Designing a Helical Binder for MntR: A Residue-by-Residue Walkthrough

The target is the transcriptional regulator MntR from the PVC group, possibly a single domain of it: MSAPNYQRIRSDHASEVAEDYVEAIADAIDRSGQCRAIDLVHHFDVTHATVSNTVGRLQRDGFVLTKPYQPIELTAKGKRLATQSRQRHEIVERFLRKLGISERAAAIDTEGIEHHVSKETLSAMKHVLEHGWPQE

The starting binder is an 87-residue minibinder: QRRRLIKIIRFLKRFAKRKYRKLLELIDHYHHHHHHHHHHHHHHHHRGGDDYDDEYDEDEEIMFRLFRLVRIARRIAAYLRAKLAAQ

Predicted starting complex, target first:
């Protein structure tokens, strides 16, 4: 594999992680008023070091603000990404449930694939959710 | 609406093929660059800076995510093909 392909694979992964994190941060804030690093450790089942490194990257990229001993905050950029990720999550999850996939399996599969669904595909899924299957 | 389901199936098939190719490429890269670290039992002098162990762990995470993506995409496409055939 060439170095540009390897770097693209890793860059794609970083973007997926950013979406997961801003969504989780937004959810924690909605649920309990704040998000701390420990909330992310528990949510993702990863080490404190992993969370610290990821949040540091998110801050450098302009998605979050963090200060020592303070809750993690979303920037306007982070809030926009979280909103977009939530909307995509809902459409994909509802579509999988409409296929007859169980609630638990749909949630798991949505987390796995949601970051990769194109706008065109989301639009098609949304249309099925609004109008039903062909011949329904 | 049938055309829209076909669109989703096409996306999932192309997506799964693309991700599977990336998975195979990453596995090959992993074998060539990380294999020797497992065969040498060393007391390593890890001193500051970027740690290749962290990059190694992330590559494993990426491989797992790619494998899961391929499986999910193929499964959803199968459900959609079955749904379309029942039309």
């Amino acid at each position: 594999m060439s170095a540009p392909n390897y770097q693209r694979i890793r860059s794609d992964h970083a973007s997926e992680v950013a979406e997961d994190y801003v969504e989780a941060i937004a959810d924690a804030i909605d649920r309990s008023g704040q998000c701390r690093a420990i909330d992310l450790v528990h949510h993702f089942d990863v080490t404190h070091a992993t969370v610290s490194n990821t949040v540091g990257r998110l801050q450098r990229d302009g998605f979050v603000l963090t200060k020592p001993y303070q809750p993690i905050e979303l920037t306007a950029k982070g809030k926009r990404l979280a909103t977009q990720s939530r909307q995509r999550h809902e459409i994909v999850e509802r579509f999988l449930r409409k296929l007859g996939i169980s609630e638990r399996a749909a949630a798991i599969d949505t987390e796995g694939i949601e970051h990769h669904v194109s706008k065109e595909t989301l639009s098609a899924m949304k249309h099925v959710l609004e109008h039903g299957w062909p011949q329904e | 609406q049938r055309r829209r389901l076909i669109k989703i199936i096409r996306f999932l098939k192309r997506f799964a093929k693309r991700k599977y190719r990336k998975l195979l490429e990453l596995i090959d890269h992993y074998h060539h660059h990380h294999h020797h670290h497992h065969h040498h039992h060393h007391h390593h002098h890890h001193r500051g800076g970027d740690d290749y162990d962290d990059e190694y762990d992330e590559d494993e995470e990426i491989m797992f995510r790619l494998f899961r993506l391929v499986r999910i995409a193929r499964r959803i496409a199968a459900y959609l093909r079955a749904k379309l055939a029942a039309q």

Every structure, contact and effect on binding described here is computed with a structure prediction model, and none of it is measured.

1. What happens when a small nonpolar residue on the binder's second helix becomes acidic, through the mutation Ala73→Asp? It is predicted to impair binding severely, so the starting design remains the baseline. Ala73 sits close to the target's Ile113 without making much contact. With Asp73 in its place, the prediction no longer settles on a trustworthy arrangement of the two proteins, so there are no new contacts to interpret. A likely reason is that a charged side chain is poorly suited to a place beside a nonpolar isoleucine.

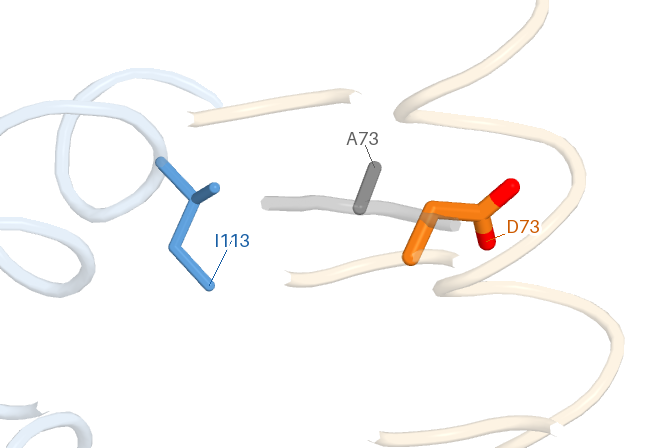
Close-up of the binder mutation Ala73→Asp, with the old side chain in gray, the new one in orange and the target's Ile113 in blue. Each close-up shows one of several predicted models, with close polar atoms joined by dashes; the text follows the consensus of the predictions, so the two can differ.

2. Does it matter which positively charged residue stands at position 68, as tested by Arg68→Lys? Hardly: this version ranks level with the baseline, which is kept. Arg68, on helix 2, only grazes the target's Glu111 and Gly112, and Lys68 has no lasting contact with the target at all. Elsewhere, the binder's Arg2 no longer packs against Pro134, and its Arg65 loses a salt bridge to Glu16. The small change in ranking probably reflects how little the original side chain was contributing.

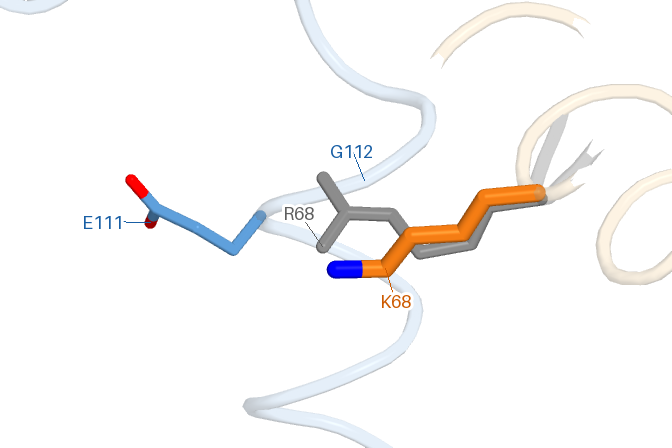
Close-up of the binder mutation Arg68→Lys, with the target's Glu111 and Gly112 drawn.

3. Can an acidic side chain on helix 1 be shortened without cost, as in Glu25→Asp? Predicted affinity is essentially unchanged, and the baseline stays in place. Glu25 packs against Met1 at the start of the target chain, and Asp25 does the same. The binder's Arg4 loses its hydrogen bond to the target's His127, but this has no visible effect on the ranking. Since the charge and the Met1 contact both survive, the similar result is unsurprising.

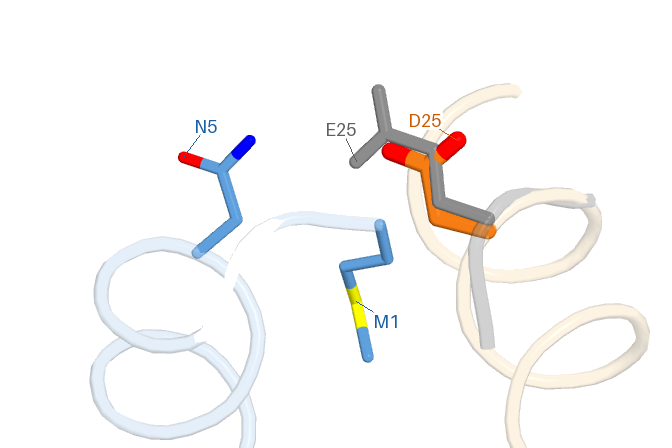
Close-up of the binder mutation Glu25→Asp, with the target's Met1 and Asn5 drawn.

4. What if the charge at position 22 is reversed, with Lys22→Asp? This mutation is predicted to improve binding by a large margin, and it becomes part of the new baseline. On helix 1, Lys22 packs against the target's Ile9 and forms a salt bridge with Asp12. Asp22 keeps the Ile9 contact but pairs with Arg8 instead, although it now lies near Asp12, which has the same charge. The binder's Lys19 gives up its packing on His116 and forms a salt bridge with Asp12, while Glu25 gains a hydrogen bond to Asn5. A plausible reading is that the rearranged charges match better overall, with Asp22 facing Arg8 and Lys19 facing Asp12.

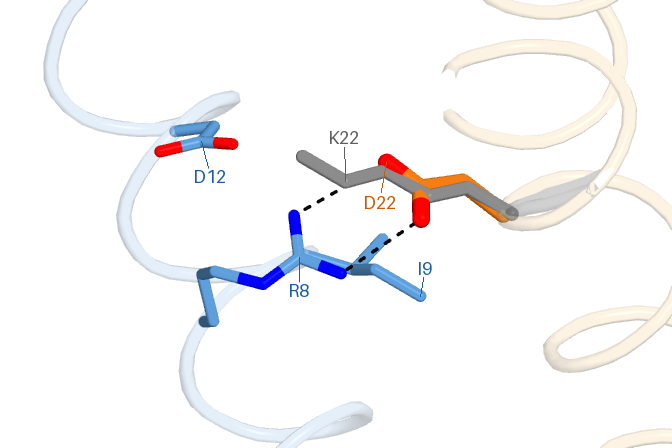
Close-up of the binder mutation Lys22→Asp, with the target's Arg8, Ile9 and Asp12 drawn.

5. Does adding a hydroxyl group to an aromatic ring help at position 11, through Phe11→Tyr? The predicted ranking barely moves, so the baseline, now carrying Asp22, is unchanged. Phe11 packs against the target's Val117 and Thr121 from helix 1. Tyr11 hydrogen-bonds to the backbone of His116 and packs against Ser118 and Thr121, giving up Val117. Nearby, the binder's Phe15 loses its contact with Ile113, and Lys19 comes close to Arg8, which is also positive. The new polar contact may simply be offset by these losses.

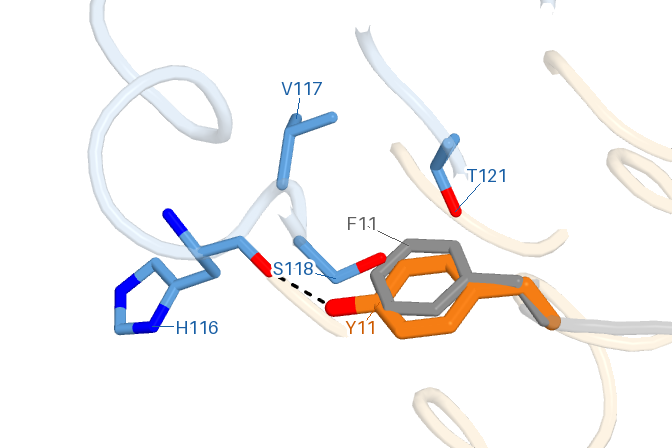
Close-up of the binder mutation Phe11→Tyr, with the target's His116, Val117, Ser118 and Thr121 drawn.

6. How does position 8 respond when a branched aliphatic residue gives way to an aromatic one, in Ile8→Phe? The mutant ranks far higher and is carried forward as the baseline. Ile8, on helix 1, packs against the target's Phe95, Thr121, Ala124 and Met125; Phe8 keeps only Thr121 and Met125. Around it, the binder's Arg2 gains a hydrogen bond to the backbone of Pro134 and packs on Glu136. Gln1 moves from Pro134 to His127, Arg4 leaves His127, and Phe11 leaves Val117. The contacts do not clearly account for so large a gain, though a broad aromatic ring may suit the nonpolar surface around Met125.

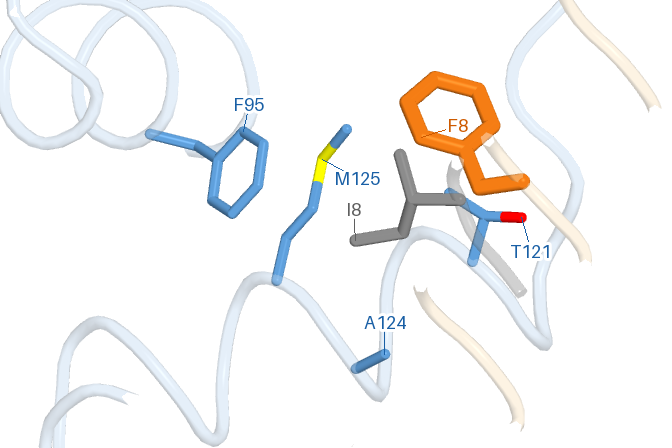
Close-up of the binder mutation Ile8→Phe, with the target's Phe95, Thr121, Ala124 and Met125 drawn.

7. Is the full length of the acidic side chain needed at position 58, as probed by Glu58→Asp? It appears not: predicted affinity is about the same, and the baseline does not change. Glu58, on helix 2, forms a salt bridge with the target's Arg10 and packs against His13. Asp58 retains the salt bridge but gives up His13, and the binder's Leu5 loses its contact with Ala124. Keeping the opposite charge beside Arg10 may be what makes the shorter residue acceptable.

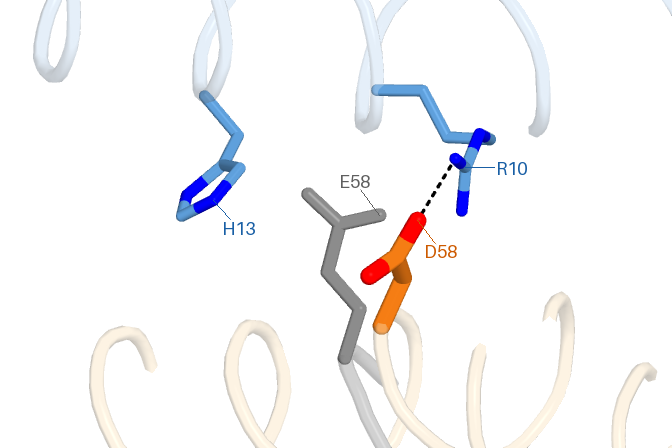
Close-up of the binder mutation Glu58→Asp, with the target's Arg10 and His13 drawn.

8. What does the interface lose if a leucine on helix 2 is cut back to its first carbon, by Leu69→Ala? The mutation is predicted to impair binding, a plain drop though not a collapse, and the baseline is retained. Leu69 packs against the target's Gly112. Ala69 still lies near that glycine but makes only slight contact. The loss of nonpolar side-chain surface is the simplest explanation.

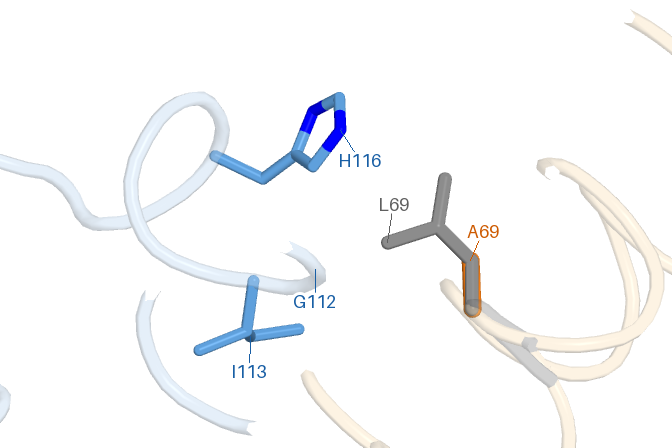
Close-up of the binder mutation Leu69→Ala, with the target's Gly112, Ile113 and His116 drawn.

9. Would a smaller trim be noticed one turn further along the same helix, with Ile72→Val? The two versions rank about equally, so the baseline carries on as before. Ile72 packs against the target's Asp109, and Val72 makes the same contact. Valine is only slightly smaller than isoleucine and is likewise branched and nonpolar, which probably explains why so little changes.

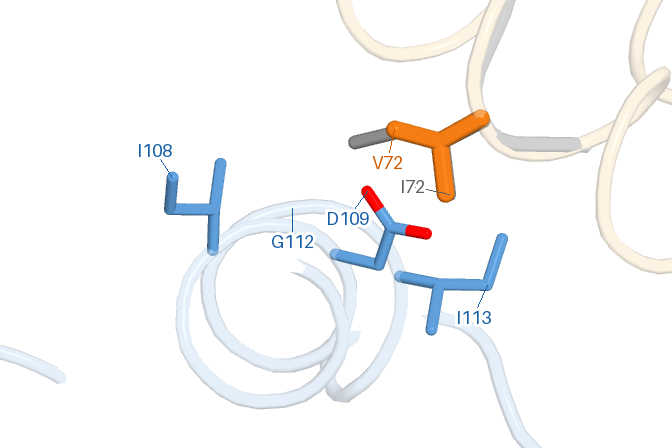
Close-up of the binder mutation Ile72→Val, with the target's Ile108, Asp109, Gly112 and Ile113 drawn.

10. Can a charged residue near the start of helix 2 be exchanged for a neutral polar one, as in Asp54→Gln? Predicted binding is much as it was, and the mutation is not carried forward. Asp54 has no lasting contact with the target. The longer Gln54 reaches the neighborhood of the target's Ala49 and Asn53 but makes only marginal contact there. A side chain that gains so little at the surface would be expected to have little influence.

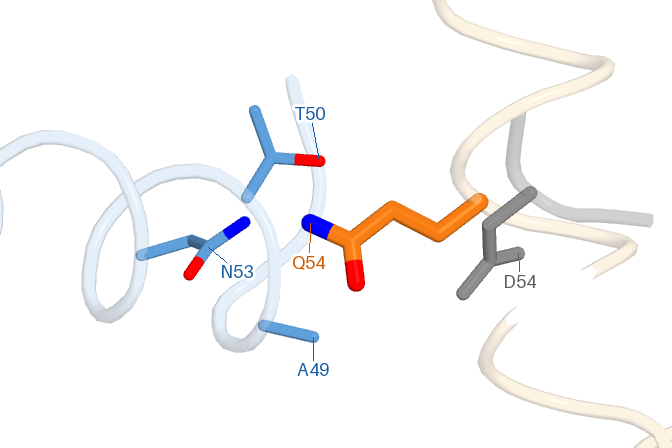
Close-up of the binder mutation Asp54→Gln, with the target's Ala49, Thr50 and Asn53 drawn.

11. Does a nonpolar side chain at the binder's first residue serve better than a polar one, through Gln1→Met? No clear difference is predicted, and the baseline is left as it is. Gln1, in the loop before helix 1, packs against the target's His127. Met1 of the binder touches His127 as well as Ala124 and Pro134. In exchange, the binder's Arg2 loses its hydrogen bond to the backbone of Pro134, and Leu5 loses Ala124. The added nonpolar contact may be balanced by what the neighbors give up.

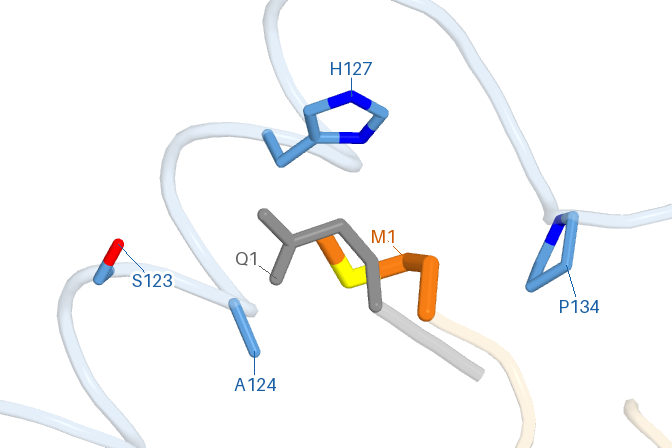
Close-up of the binder mutation Gln1→Met, with the target's Ser123, Ala124, His127 and Pro134 drawn.

12. Is there room for an aromatic ring at position 12, as tried with Leu12→Phe? This mutant ranks far lower, and the baseline keeps its leucine. Leu12, on helix 1, packs against the target's Ile113; Phe12 keeps that contact and adds Met125. The binder's Phe8 also gains Phe95, and Arg4 gains His127. Meanwhile, Gln1 shifts from His127 to Pro134, and Arg2 loses both its packing and its hydrogen bond at Pro134. The local contacts look richer, so they do not explain the fall; the added bulk may disturb the fit of the helix.

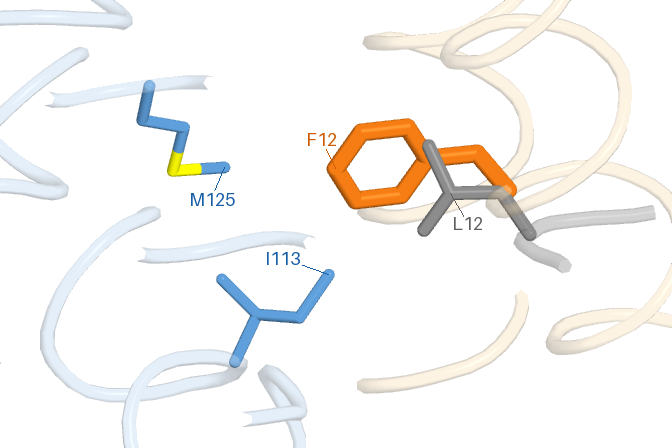
Close-up of the binder mutation Leu12→Phe, with the target's Ile113 and Met125 drawn.

13. Does an aromatic ring with a polar group fare differently at the same site, with Leu12→Tyr? Predicted affinity is again much lower than the baseline's, and leucine stays. Tyr12 still packs against the target's Ile113, as Leu12 does. The binder's Phe8 gains Phe95 and Ala124, and Glu25 packs on Asn5, but Gln1 loses His127, Arg4 loses Glu120 and Leu5 loses Phe95. Here too the contact changes are mixed. Both rings are larger than leucine, so size remains a reasonable, unproven explanation.

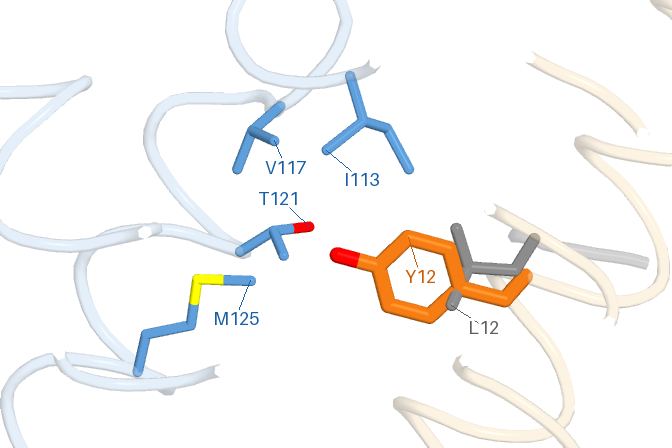
Close-up of the binder mutation Leu12→Tyr, with the target's Ile113, Val117, Thr121 and Met125 drawn.

14. How much depends on the hydrogen bond made by position 55, which Glu55→Val removes? Very little, by this prediction: the ranking is about the same and the baseline stands. Glu55, on helix 2, hydrogen-bonds to the target's Tyr6. Val55 cannot replace that bond with its side chain and has no steady contact with the target. The binder's Asp59 also hydrogen-bonds to Tyr6 in the baseline, which may make the contribution of Glu55 dispensable.

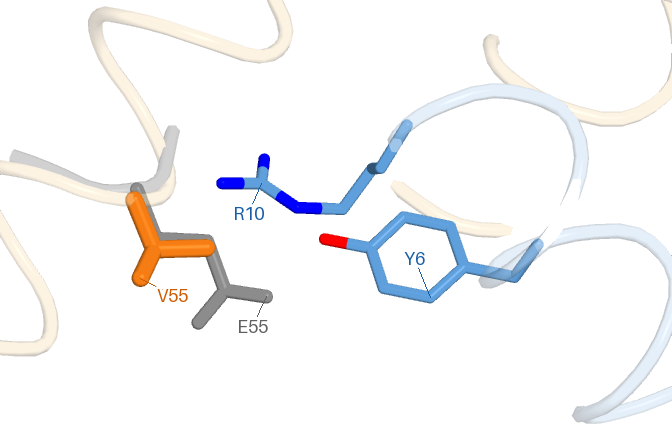
Close-up of the binder mutation Glu55→Val, with the target's Tyr6 and Arg10 drawn.

15. Can an aliphatic side chain stand in for the ring at position 15, as in Phe15→Leu? The change is predicted to impair binding clearly, so phenylalanine remains in the baseline. Phe15, on helix 1, packs against both Ile113 and His116 of the target, whereas Leu15 holds only His116. Among the neighbors, Phe8 gains Phe95 and Gln1 gains Pro134, while Arg2 loses its backbone hydrogen bond at Pro134, Arg4 loses Glu120 and Leu5 loses Ala124. The smaller side chain's lost contact with Ile113 probably contributes to the decline.

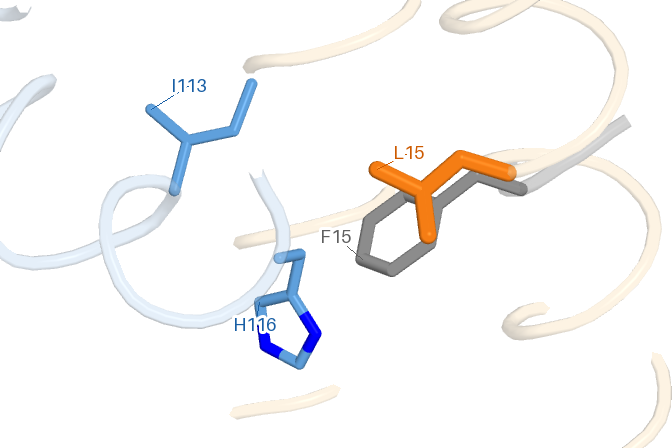
Close-up of the binder mutation Phe15→Leu, with the target's Ile113 and His116 drawn.

16. Does position 26 need leucine, or will the shorter Leu26→Val do? The mutant is predicted to bind about as well, and the baseline is not replaced. Leu26 packs against the target's Tyr6 from helix 1. Val26 keeps Tyr6 and also touches Ile9, while the binder's Arg2 loses its hydrogen bond to the backbone of Pro134. Both residues are nonpolar and both cover Tyr6, which fits the similar ranking.

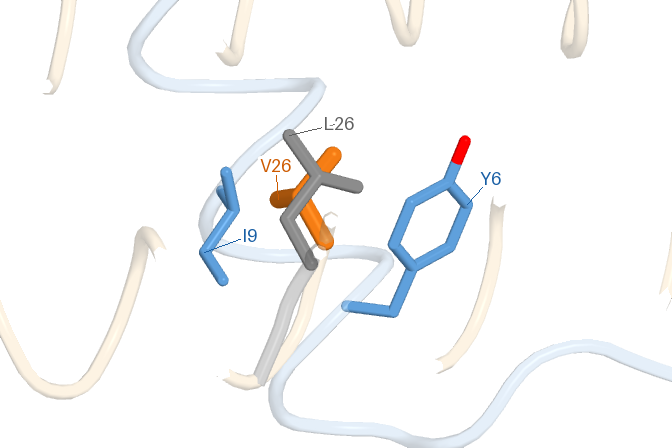
Close-up of the binder mutation Leu26→Val, with the target's Tyr6 and Ile9 drawn.

17. What if position 55 takes a long, positively charged side chain, through Glu55→Arg? Once more the ranking stays about level, and the baseline is unchanged. The hydrogen bond from Glu55 to the target's Tyr6 disappears, and Arg55 only skims Tyr6 and Arg10. As with valine at this site, losing the bond has little predicted effect, which suggests that position 55 carries little of the interface.

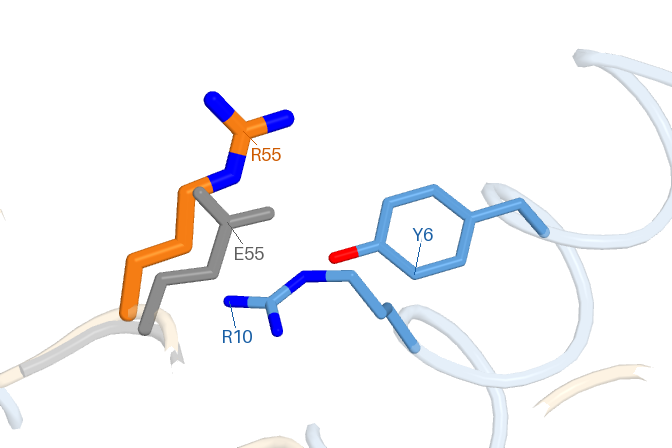
Close-up of the binder mutation Glu55→Arg, with the target's Tyr6 and Arg10 drawn.

The best design overall is the starting binder with two mutations, Lys22→Asp and Ile8→Phe, and it is predicted to bind far better than the start: QRRRLIKFIRFLKRFAKRKYRDLLELIDHYHHHHHHHHHHHHHHHHRGGDDYDDEYDEDEEIMFRLFRLVRIARRIAAYLRAKLAAQ

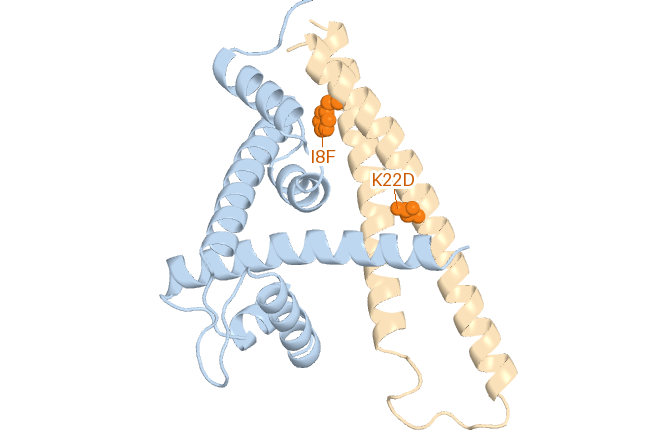
The whole final complex, with the target in pale blue, the binder in pale orange and the side chains that differ from the start shown as orange spheres.

What does this target want from a binder? The predictions favor a nonpolar face on helix 1, with phenylalanine at positions 8 and 15 and leucine at 12. These side chains meet the target around Ile113, His116, Thr121 and Met125. Size has to be matched to each site: a ring is favored over isoleucine at 8 and over leucine at 15, yet both rings tried at 12 are strongly disfavored. On helix 2, leucine at 69 is favored over alanine, and position 73 should not carry an aspartate.

Charge deserves the same care. Aspartate at 22, facing the target's Arg8, is strongly favored over lysine, even with Asp12 close by. At 58, either acidic residue can pair with Arg10. The binder's Asp59, Arg65 and Arg75 also form salt bridges, with Arg10, Asp20 and Asp109 respectively, but no round tests them, so their importance remains open.

Other positions look forgiving toward the mutations tried: 1, 11, 25, 26, 54, 55, 68 and 72. Most of those changes are conservative, so they do not show that any residue would do. The predictions favor keeping the nonpolar residues at 26 and 72 and the acid at 25, while 54 and 55 appear freer to vary. A last caution is that an extra contact is not a reliable sign of a better design: Phe12 gains one and ranks far lower, while Phe8 loses two and ranks far higher.